The target, a RimI-like ribosomal protein S18 acetylase from Pseudomonadota: MSPAIEQQIEISSDKIQLDITLIHQFLSNSYWAKGIDLARVEKSIENSLCVGVYLGKQQIGFARLITDYTTFGYLADVFVLPEYRGRGVAKQMIDWLLNQPEVQQLRRIVLATQDAHALYRPFGFSALGDDDVKKFMQLRPTNGAVNRG

The starting binder, a 124-residue nanobody: QVQLVESGGGLVQAGDSLTLSCAASGRTISTYAMGWFRQHPGKEREFVASISSVTGRRYYADSVKGRFTISRDDVKNMVYLQMNSLKPEDTAVYYCAAREVAVYNRDPERYDYWGQGTQVTVSS

Modelled complex:
């Protein structure tokens, strides 16, 4: 790949272009969605705003925003294929997503990440302060792992 | 507290080029969402262009795509709008705008800082 990969990639929210097999394979092996089945991936895509990053016909990145298009979003399943990492692709994808008109109405976008905080900080994401942490509660209706049924 | 001052407007002929400048002072703009809006006589402000402070990616209204180019110089704390192939329909007051957050928005009501505007008039 050349140093000008950002000039060669295309970014789109068209779900028809998504490589579902690629997305499923990546997510089922990820630490946050290990073992997720195809049907759950398809349903999650159907009910979210999704972004694909393409180099020619090959999908090389993905992001999913769970949103009502007006108040709130949860940014999930962000990945770039290993061979394309370190080249700014994820930053390009996140920048593109946050500049979409349907995203710009949201009052709050949240995400959870184990190790990618530095990717999100330039876009204005910050770790929750003590007061904000106290305002968030969660329920784990399954045993915390990706549920296969 | 950011102050924005536009310059470079004027009267030009259709087909001409013009470069608008936006000088920011008070704080650096390196993390601010920056862009240009315009207001036609008797109409609401409309989005023209923006440039990401994170990636340098540029976003344009359909009506100016291919003719206008936005750029920024964070060292000089400046934002520019190069306007080529100007049309009478481009006649408007052009505003530089900023938000304190990094994500740009096409809705002018989301912006906290505005310049006073610079008039661009394109005669046929």
């Amino acid at each position: 790949m050349s140093p000008a990969i950002e000039q060669q990639i295309e970014i789109s929210s068209d779900k028809i272009q998504l490589d579902i097999t690629l997305i499923h394979q990546f997510l089922s092996n990820s630490y946050w969605a290990k073992g997720i089945d195809l049907a759950r991936v398809e349903k999650s895509i159907e009910n979210s705003l999704c972004v694909g990053v393409y180099l020619g016909k090959q999908q090389i990145g993905f992001a999913r925003l769970i949103t009502d298009y007006t108040t709130f979003g949860y940014l999930a399943d962000v990945f770039v294929l290993p061979e394309y990492r370190g080249r700014g692709v994820a930053k390009q994808m996140i920048d593109w997503l946050l500049n979409q008109p349907e995203v710009q109405q949201l009052r709050r976008i949240v995400l959870a990440t184990q190790d990618a905080h530095a990717l999100y900080r330039p876009f204005g994401f910050s770790a929750l302060g003590d007061d904000d942490v106290k305002k968030f509660m969660q329920l784990r209706p399954t045993n915390g792992a990706v549920n296969r049924g | 507290q950011v102050q924005l001052v536009e310059s470079g407007g004027g009267l030009v002929q259709a087909g001409d080029s013009l470069t608008l400048s936006c000088a920011a002072s008070g704080r650096t703009i390196s993390t601010y969402a920056m862009g240009w809006f315009r207001q036609h006589p008797g109409k609401e402000r409309e989005f023209v262009a923006s440039i990401s402070s994170v990636t340098g990616r540029r976003y344009y209204a359909d009506s100016v795509k291919g003719r206008f180019t936005i750029s920024r110089d964070d060292v000089k704390n400046m934002v520019y709008l190069q306007m080529n192939s100007l049309k009478p329909e481009d006649t408007a007051v052009y505003y530089c705008a900023a938000r304190e957050v990094a994500v740009y928005n096409r809705d002018p009501e989301r912006y906290d800082y505005w310049g006073q505007g610079t008039q661009v008039t394109v005669s046929s």

The site was mostly helical. Target residues Lys91, Gln92 and Asp95 faced the binder's CDR2 loop, Leu98, Pro101 and Gln104 faced CDR3, and Pro122 and Phe123 formed a hydrophobic patch alongside. Numbering is sequential along each chain, with no antibody scheme.

The structures were all modeled, so every binding effect here is a prediction, not a measurement. Each variant was built on the baseline, the best design up to that point.

## Val54 to Ile, Arg57 to Ser

In CDR2, Val54 rested on the target's Pro122 and Phe123, and Arg57 hydrogen-bonded to its Gln92. With Ile and Ser introduced, predicted affinity fell. No reliable pose emerged, though serine may simply be too short to reach Gln92.

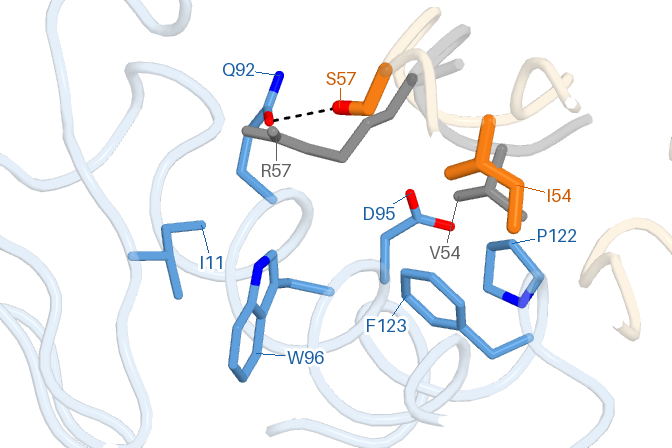
Val54 to Ile and Arg57 to Ser near target Gln92, Pro122 and Phe123, with old side chains gray, new ones orange and target residues blue. The close-ups each come from a single predicted structure, whose polar contacts are dashed; the text goes by what most predictions agree on, which may be fewer bonds.

## Tyr104 to Arg, Arg110 to Lys

In CDR3, Tyr104 hydrogen-bonded through its backbone to the target's Gln104, while Arg110 had no lasting contact. The new sequence was predicted to bind more loosely. Its placement was uncertain, and the old contacts offered no explanation.

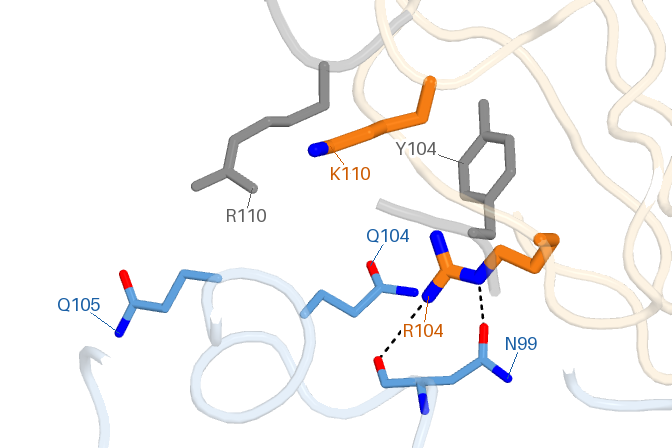
Tyr104 to Arg and Arg110 to Lys, with target Asn99 and Gln104.

## Arg57 to Ser, Ala102 to Tyr, Val103 to Glu

Arg57 bonded to the target's Gln92, Ala102 grazed Pro122 and Phe123, and Val103 lay against Leu98. With these changes, binding was likely to be poorer, and no dependable pose was found. Burying glutamate's charge against a leucine could have been costly.

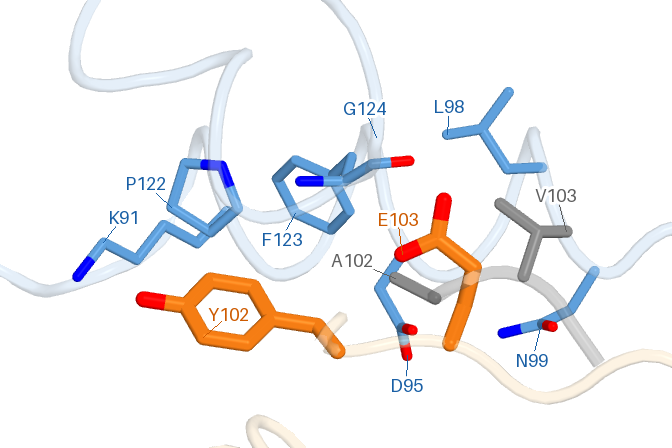
Val103 to Glu and Ala102 to Tyr near target Leu98, Pro122 and Phe123.

## Ala33 to Ser, Arg106 to Lys

Ala33, in CDR1, had no steady partner. Arg106 leaned on the target's Pro101 and made a backbone hydrogen bond to Gln104. Predicted binding strength seemed lower than the baseline's, with the pose unresolved. Lysine keeps the charge but lacks arginine's flat guanidinium group, which may matter here.

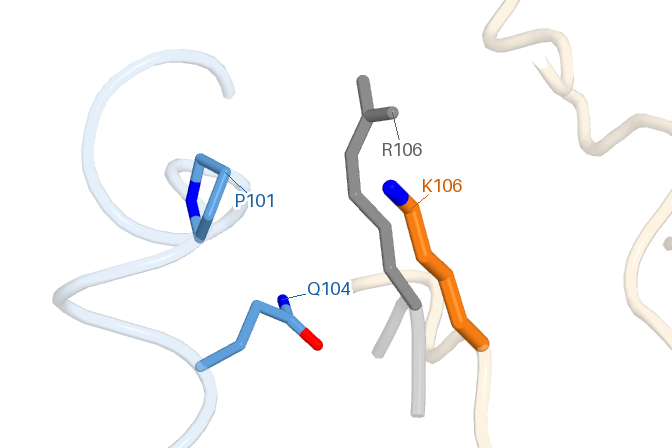
Arg106 to Lys beside target Pro101 and Gln104.

## Ser52 to Arg, Arg57 to Met, Asn105 to His

Ser52 and Arg57 hydrogen-bonded to the target's Asp95 and Gln92 respectively, and Asn105 touched Gln104. With all three replaced, computed affinity dropped. The binder found no clear position, perhaps because arginine was too long for serine's place.

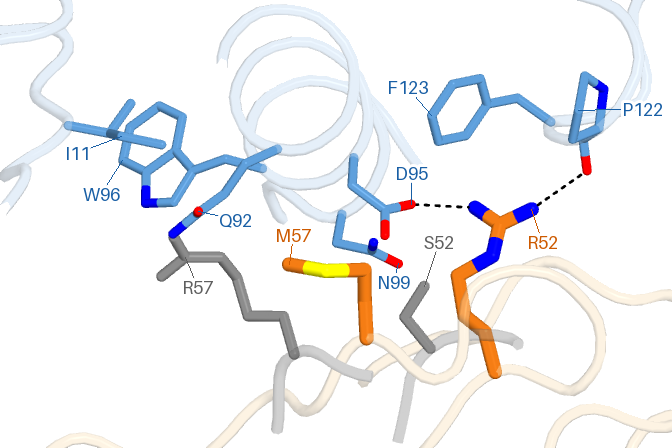
Arg57 to Met and Ser52 to Arg near target Gln92 and Asp95.

## Val54 to Met, Ala102 to Leu

Val54 sat against the target's Pro122 and Phe123, which Ala102 only brushed. This sequence was expected to bind less tightly and gave no trustworthy pose. Two larger side chains may have crowded the same patch.

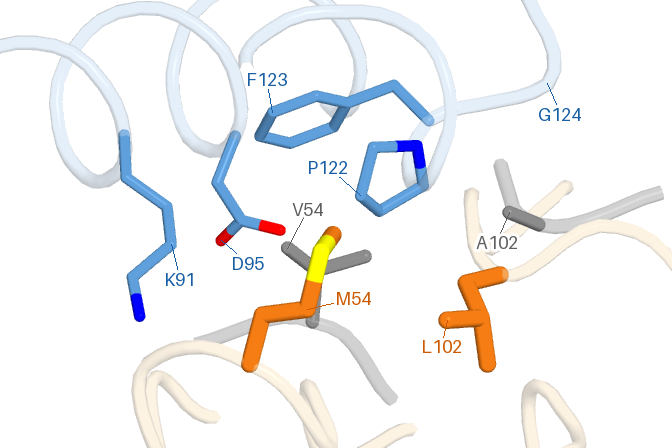
Val54 to Met and Ala102 to Leu around target Pro122 and Phe123.

## Ala102 to Pro, Asn105 to Asp

Ala102 skimmed the target's hydrophobic patch, and Asn105 met its Gln104. These changes were predicted to make binding poorer. The pose was unclear, but proline restricts the backbone and removes its NH, which might have disturbed CDR3.

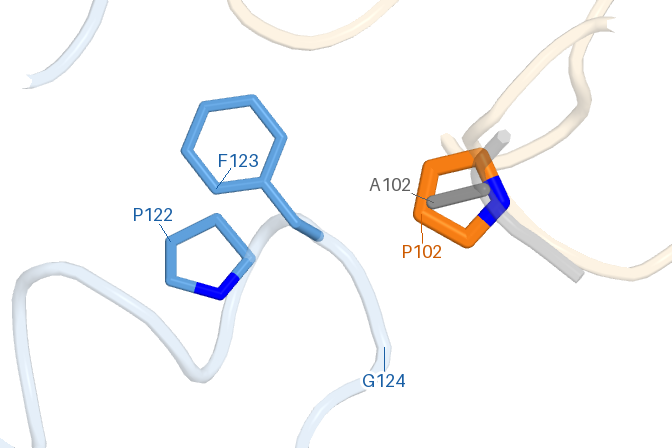
Ala102 to Pro near target Pro122 and Phe123.

## Tyr59 to Leu, Tyr104 to Leu

Tyr59 hydrogen-bonded to the target's Asp95 and touched Asn99, while Tyr104's backbone bonded to Gln104. Modeled binding strength came out below the baseline's, without a convincing pose. Leucine has no hydroxyl to offer Asp95, one plausible cost.

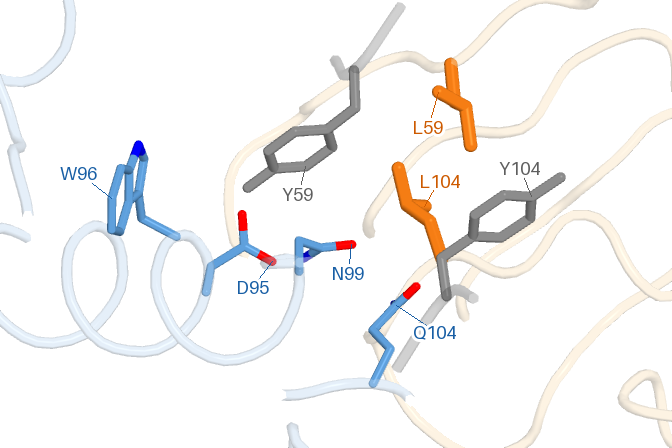
Tyr104 to Leu and Tyr59 to Leu near target Asp95, Asn99 and Gln104.

## Thr55 to Arg, Arg57 to Ile, Arg106 to Val

Thr55 nestled among the target's Lys91, Gln92 and Asp95, hydrogen-bonding to the last. Arg57 bonded to Gln92, and Arg106 met Pro101 and Gln104. With these changes, predicted affinity fell, and the binder could not be placed reliably. Arginine may have been too bulky at 55. The starting design remained the baseline.

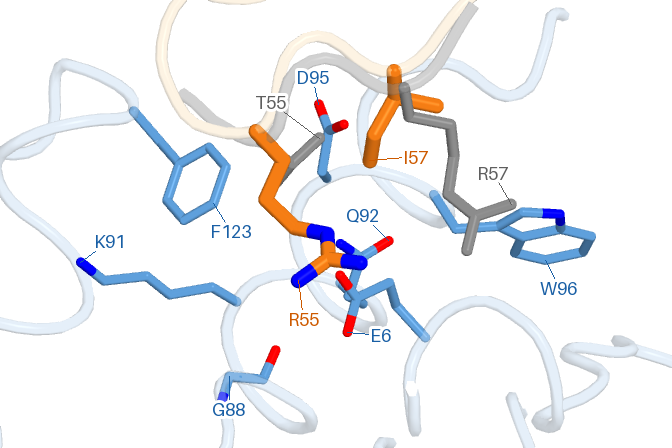
Thr55 to Arg and Arg57 to Ile, laid onto the baseline's pose, near target Lys91, Gln92 and Asp95.

## Arg57 to Tyr, Ala102 to Leu, Asn105 to Gln

Arg57 bonded to the target's Gln92, Ala102 grazed Pro122 and Phe123, and Asn105 touched Gln104. This sequence was predicted to bind more tightly and became the baseline.

The pose shifted. Tyr57 lay against the target's Trp96, while the binder's Gln105 only brushed Gln104. Leu102 covered Pro122 and Phe123, with a backbone-to-backbone hydrogen bond to Pro122. Val54 moved off that patch toward Gln92 and Asp95, and the binder's Val101 reached Phe123. Leu102 had fared worse alongside Met54, so its value probably depended on its neighbors.

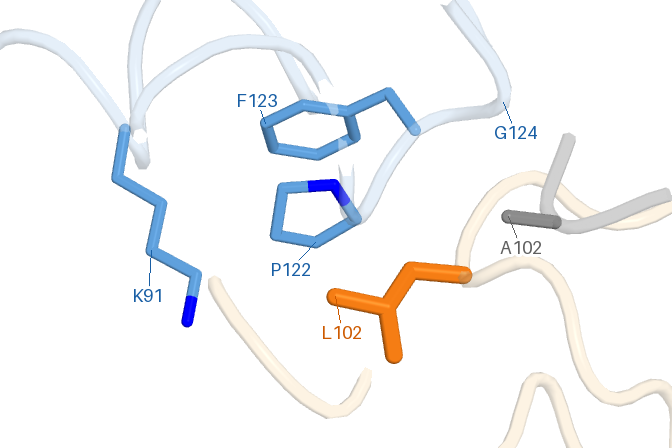
Ala102 to Leu beside target Pro122 and Phe123.

## Tyr57 to Arg, Tyr104 to Thr

Tyr57 touched the target's Trp96, and Tyr104 now lay against Asn99 and Gln104, with backbone hydrogen bonds to both. With these changes, binding was likely to be better, and both were carried forward.

The pose moved again, returning Val54 to the hydrophobic patch. Arg57 recovered its bond to Gln92 and also touched Asp95. Thr104 kept the backbone bond to Gln104 and hydrogen-bonded to Asn99. Its short hydroxyl side chain may suit that amide better than arginine or leucine had, though no variant isolated it.

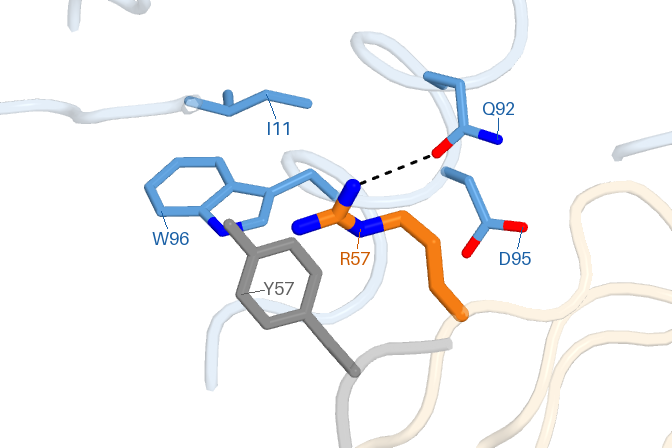
Tyr57 to Arg among target Gln92, Asp95 and Trp96.

## Thr55 to Glu, Leu102 to Phe

Thr55 sat among the target's Lys91, Gln92 and Asp95, bonded to the aspartate, while Leu102 now only skimmed Pro122. Predicted binding strength was far below the baseline's, and no credible pose remained. Glutamate probably traded a hydrogen bond for repulsion from Asp95, though Phe102 may also have hurt.

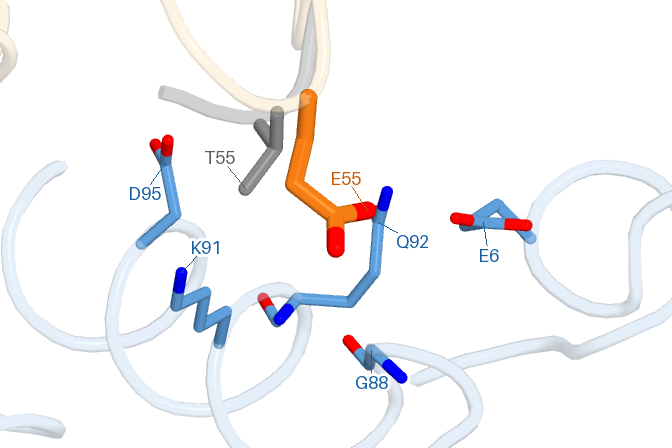
Thr55 to Glu, laid onto the baseline's pose, near target Lys91, Gln92 and Asp95.

## Leu102 to Gly, Val103 to Tyr

Leu102 made slight contact with the target's Pro122, and Val103 lay against Leu98 and Phe123. With Gly and Tyr introduced, predicted affinity rose, giving a new baseline.

Gly102 made a backbone-to-backbone hydrogen bond with Pro122, and Tyr103 kept both hydrophobic partners. The binder's Val54 and Val101 reached Lys91 and Gly124 respectively, although Tyr59 lost a bond to Asp95's backbone and Arg106 left Pro101. Glycine's flexibility may have let the larger ring settle in.

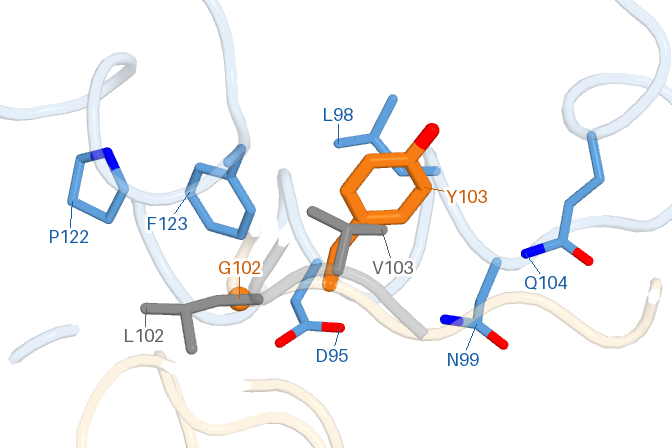
Val103 to Tyr and Leu102 to Gly near target Leu98, Pro122 and Phe123.

## Tyr103 to Trp, Gln105 to Asn

Tyr103 rested on the target's Leu98 and Phe123, and Gln105 on its Gln104. The resulting sequence was expected to bind more loosely, so the baseline stood.

Trp103 kept both partners, reached Gln104 and hydrogen-bonded to Phe123's backbone. Asn105 still touched Gln104, while Val54 lost Lys91. These contacts did not readily explain the decline.

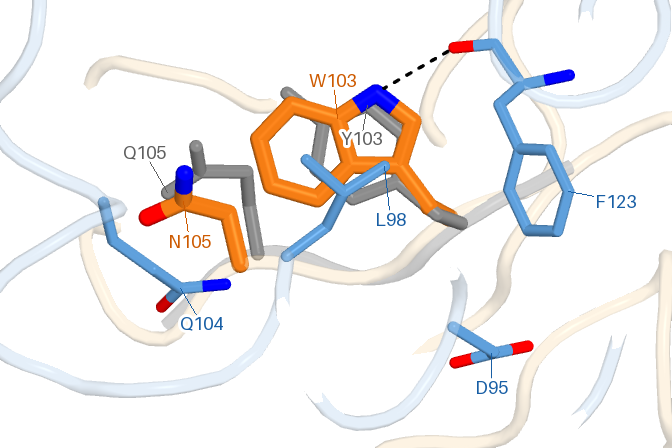
Tyr103 to Trp and Gln105 to Asn near target Leu98, Gln104 and Phe123.

## Tyr103 to Lys, Arg106 to His

Tyr103 covered the target's Leu98 and Phe123, and Arg106's backbone bonded to Gln104. With these changes, binding was likely to be much poorer, and the model settled on no firm pose. Like glutamate earlier, lysine at 103 probably put a charge against a greasy surface, though His106 could share the blame.

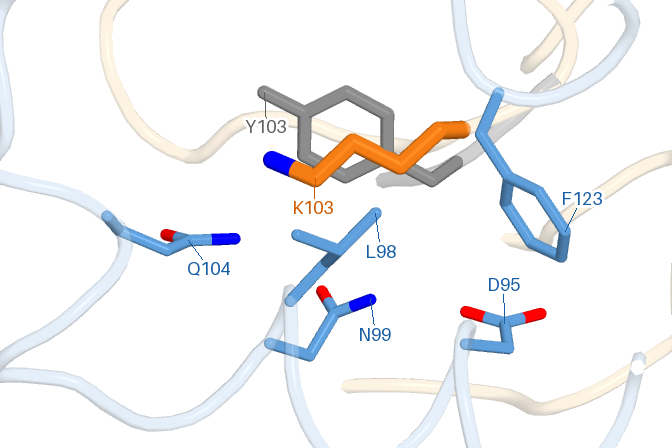
Tyr103 to Lys near target Leu98 and Phe123.

## Val54 to Ile, Tyr59 to Phe

Val54 touched the target's Lys91, Pro122 and Phe123. Tyr59 bonded to Asp95 and lay against Asn99. Computed binding strength was lower than the baseline's, and neither change was kept.

Ile54 held the patch but lost Lys91, and Arg57 no longer lay against Gln92 and Asp95. Phe59 touched Trp96 and Asn99 but could not bond to Asp95. As with Leu59, the missing hydroxyl was a likely cost.

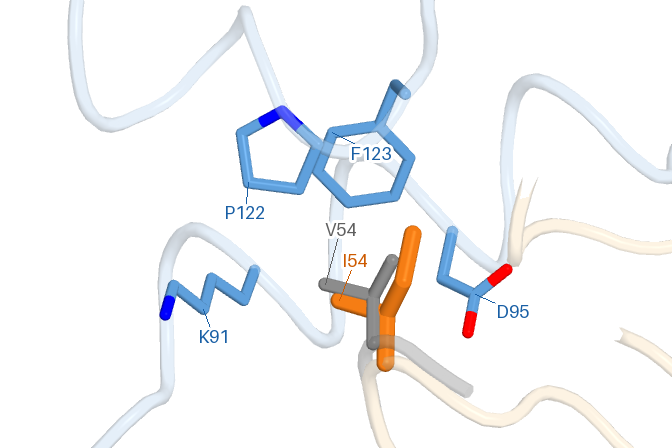
Val54 to Ile near target Lys91, Pro122 and Phe123.

## Tyr103 to Ile, Thr104 to Ser, Arg106 to Lys

Tyr103 lay against the target's Leu98 and Phe123, Thr104 bonded to Asn99, and the backbones of Thr104 and Arg106 bonded to Gln104. With these changes, predicted affinity fell sharply, leaving the baseline in place.

Ile103 kept both partners and added Asp95, and the Gln104 bonds survived. But Ser104 lost the Asn99 bond, and Gly102 its bond to Pro122. Threonine's methyl may help aim its hydroxyl, though the damage could not be pinned on one change.

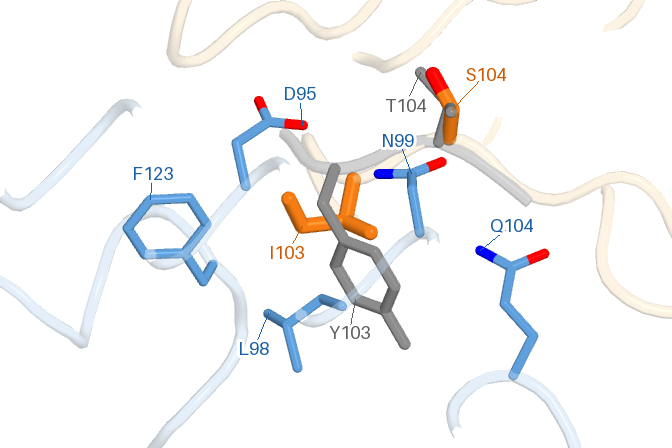
Tyr103 to Ile and Thr104 to Ser near target Leu98, Asn99 and Phe123.

## Ala33 to Asn, Gln105 to Asn

Ala33 had no steady contact, and Gln105 touched the target's Gln104. This sequence was predicted to bind more tightly, and both changes were kept.

Asn33 also lacked a stable partner, and Asn105 still met Gln104. Tyr59 regained its bond to Asp95's backbone and reached Trp96, and Arg106 returned to Pro101, while the Lys91 contact of Val54, the Gly124 contact of Val101 and the Pro122 bond of Gly102 disappeared. Any benefit was probably indirect, and Asn105 had not been enough alongside Trp103.

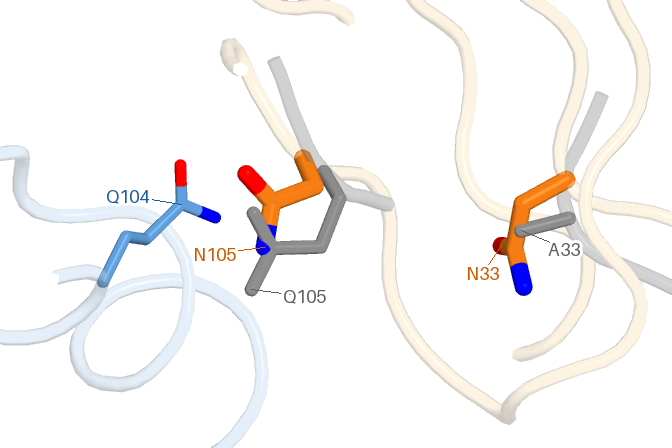
Gln105 to Asn and Ala33 to Asn, with target Gln104.

## What the target wants

That last variant was the best overall, with a confidently modeled interface and predicted binding far better than at the start. Its net changes were Ala33 to Asn, Ala102 to Gly, Val103 to Tyr and Tyr104 to Thr.

The final sequence: QVQLVESGGGLVQAGDSLTLSCAASGRTISTYNMGWFRQHPGKEREFVASISSVTGRRYYADSVKGRFTISRDDVKNMVYLQMNSLKPEDTAVYYCAAREVGYTNRDPERYDYWGQGTQVTVSS

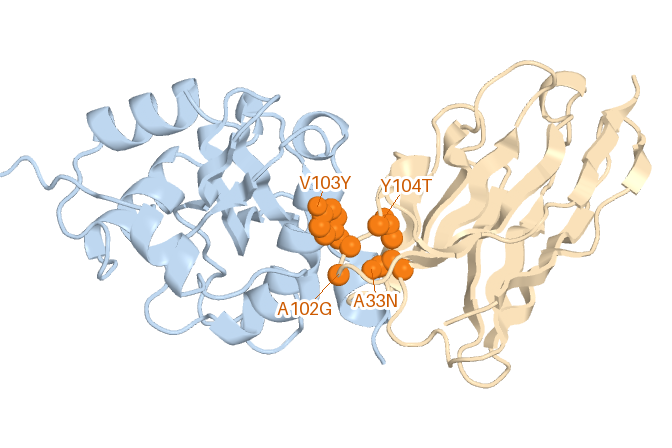
The final complex, with the target pale blue, the binder pale orange and side chains that differ from the start as orange spheres.

Since changes always came in groups, preferences at single positions are inferences. In CDR2, the predictions favored hydroxyls at Ser52, Thr55 and Tyr59, all bonding to the target's Asp95. They also favored a compact Val54 against Pro122 and Phe123, and Arg57 reaching Gln92, although tyrosine was workable there.

In CDR3, they favored a flexible Gly102, Tyr103 against the target's Leu98, and Thr104 bonding to Asn99. The target's Gln104 was held by the backbones of Thr104 and Arg106 and by an amide side chain at 105, with Arg106 also resting on Pro101.

The predictions argued against charge at 103, long charged side chains at 52 or 55, extra bulk at 54, losing the hydroxyl at 59, and replacing Arg106, even with lysine.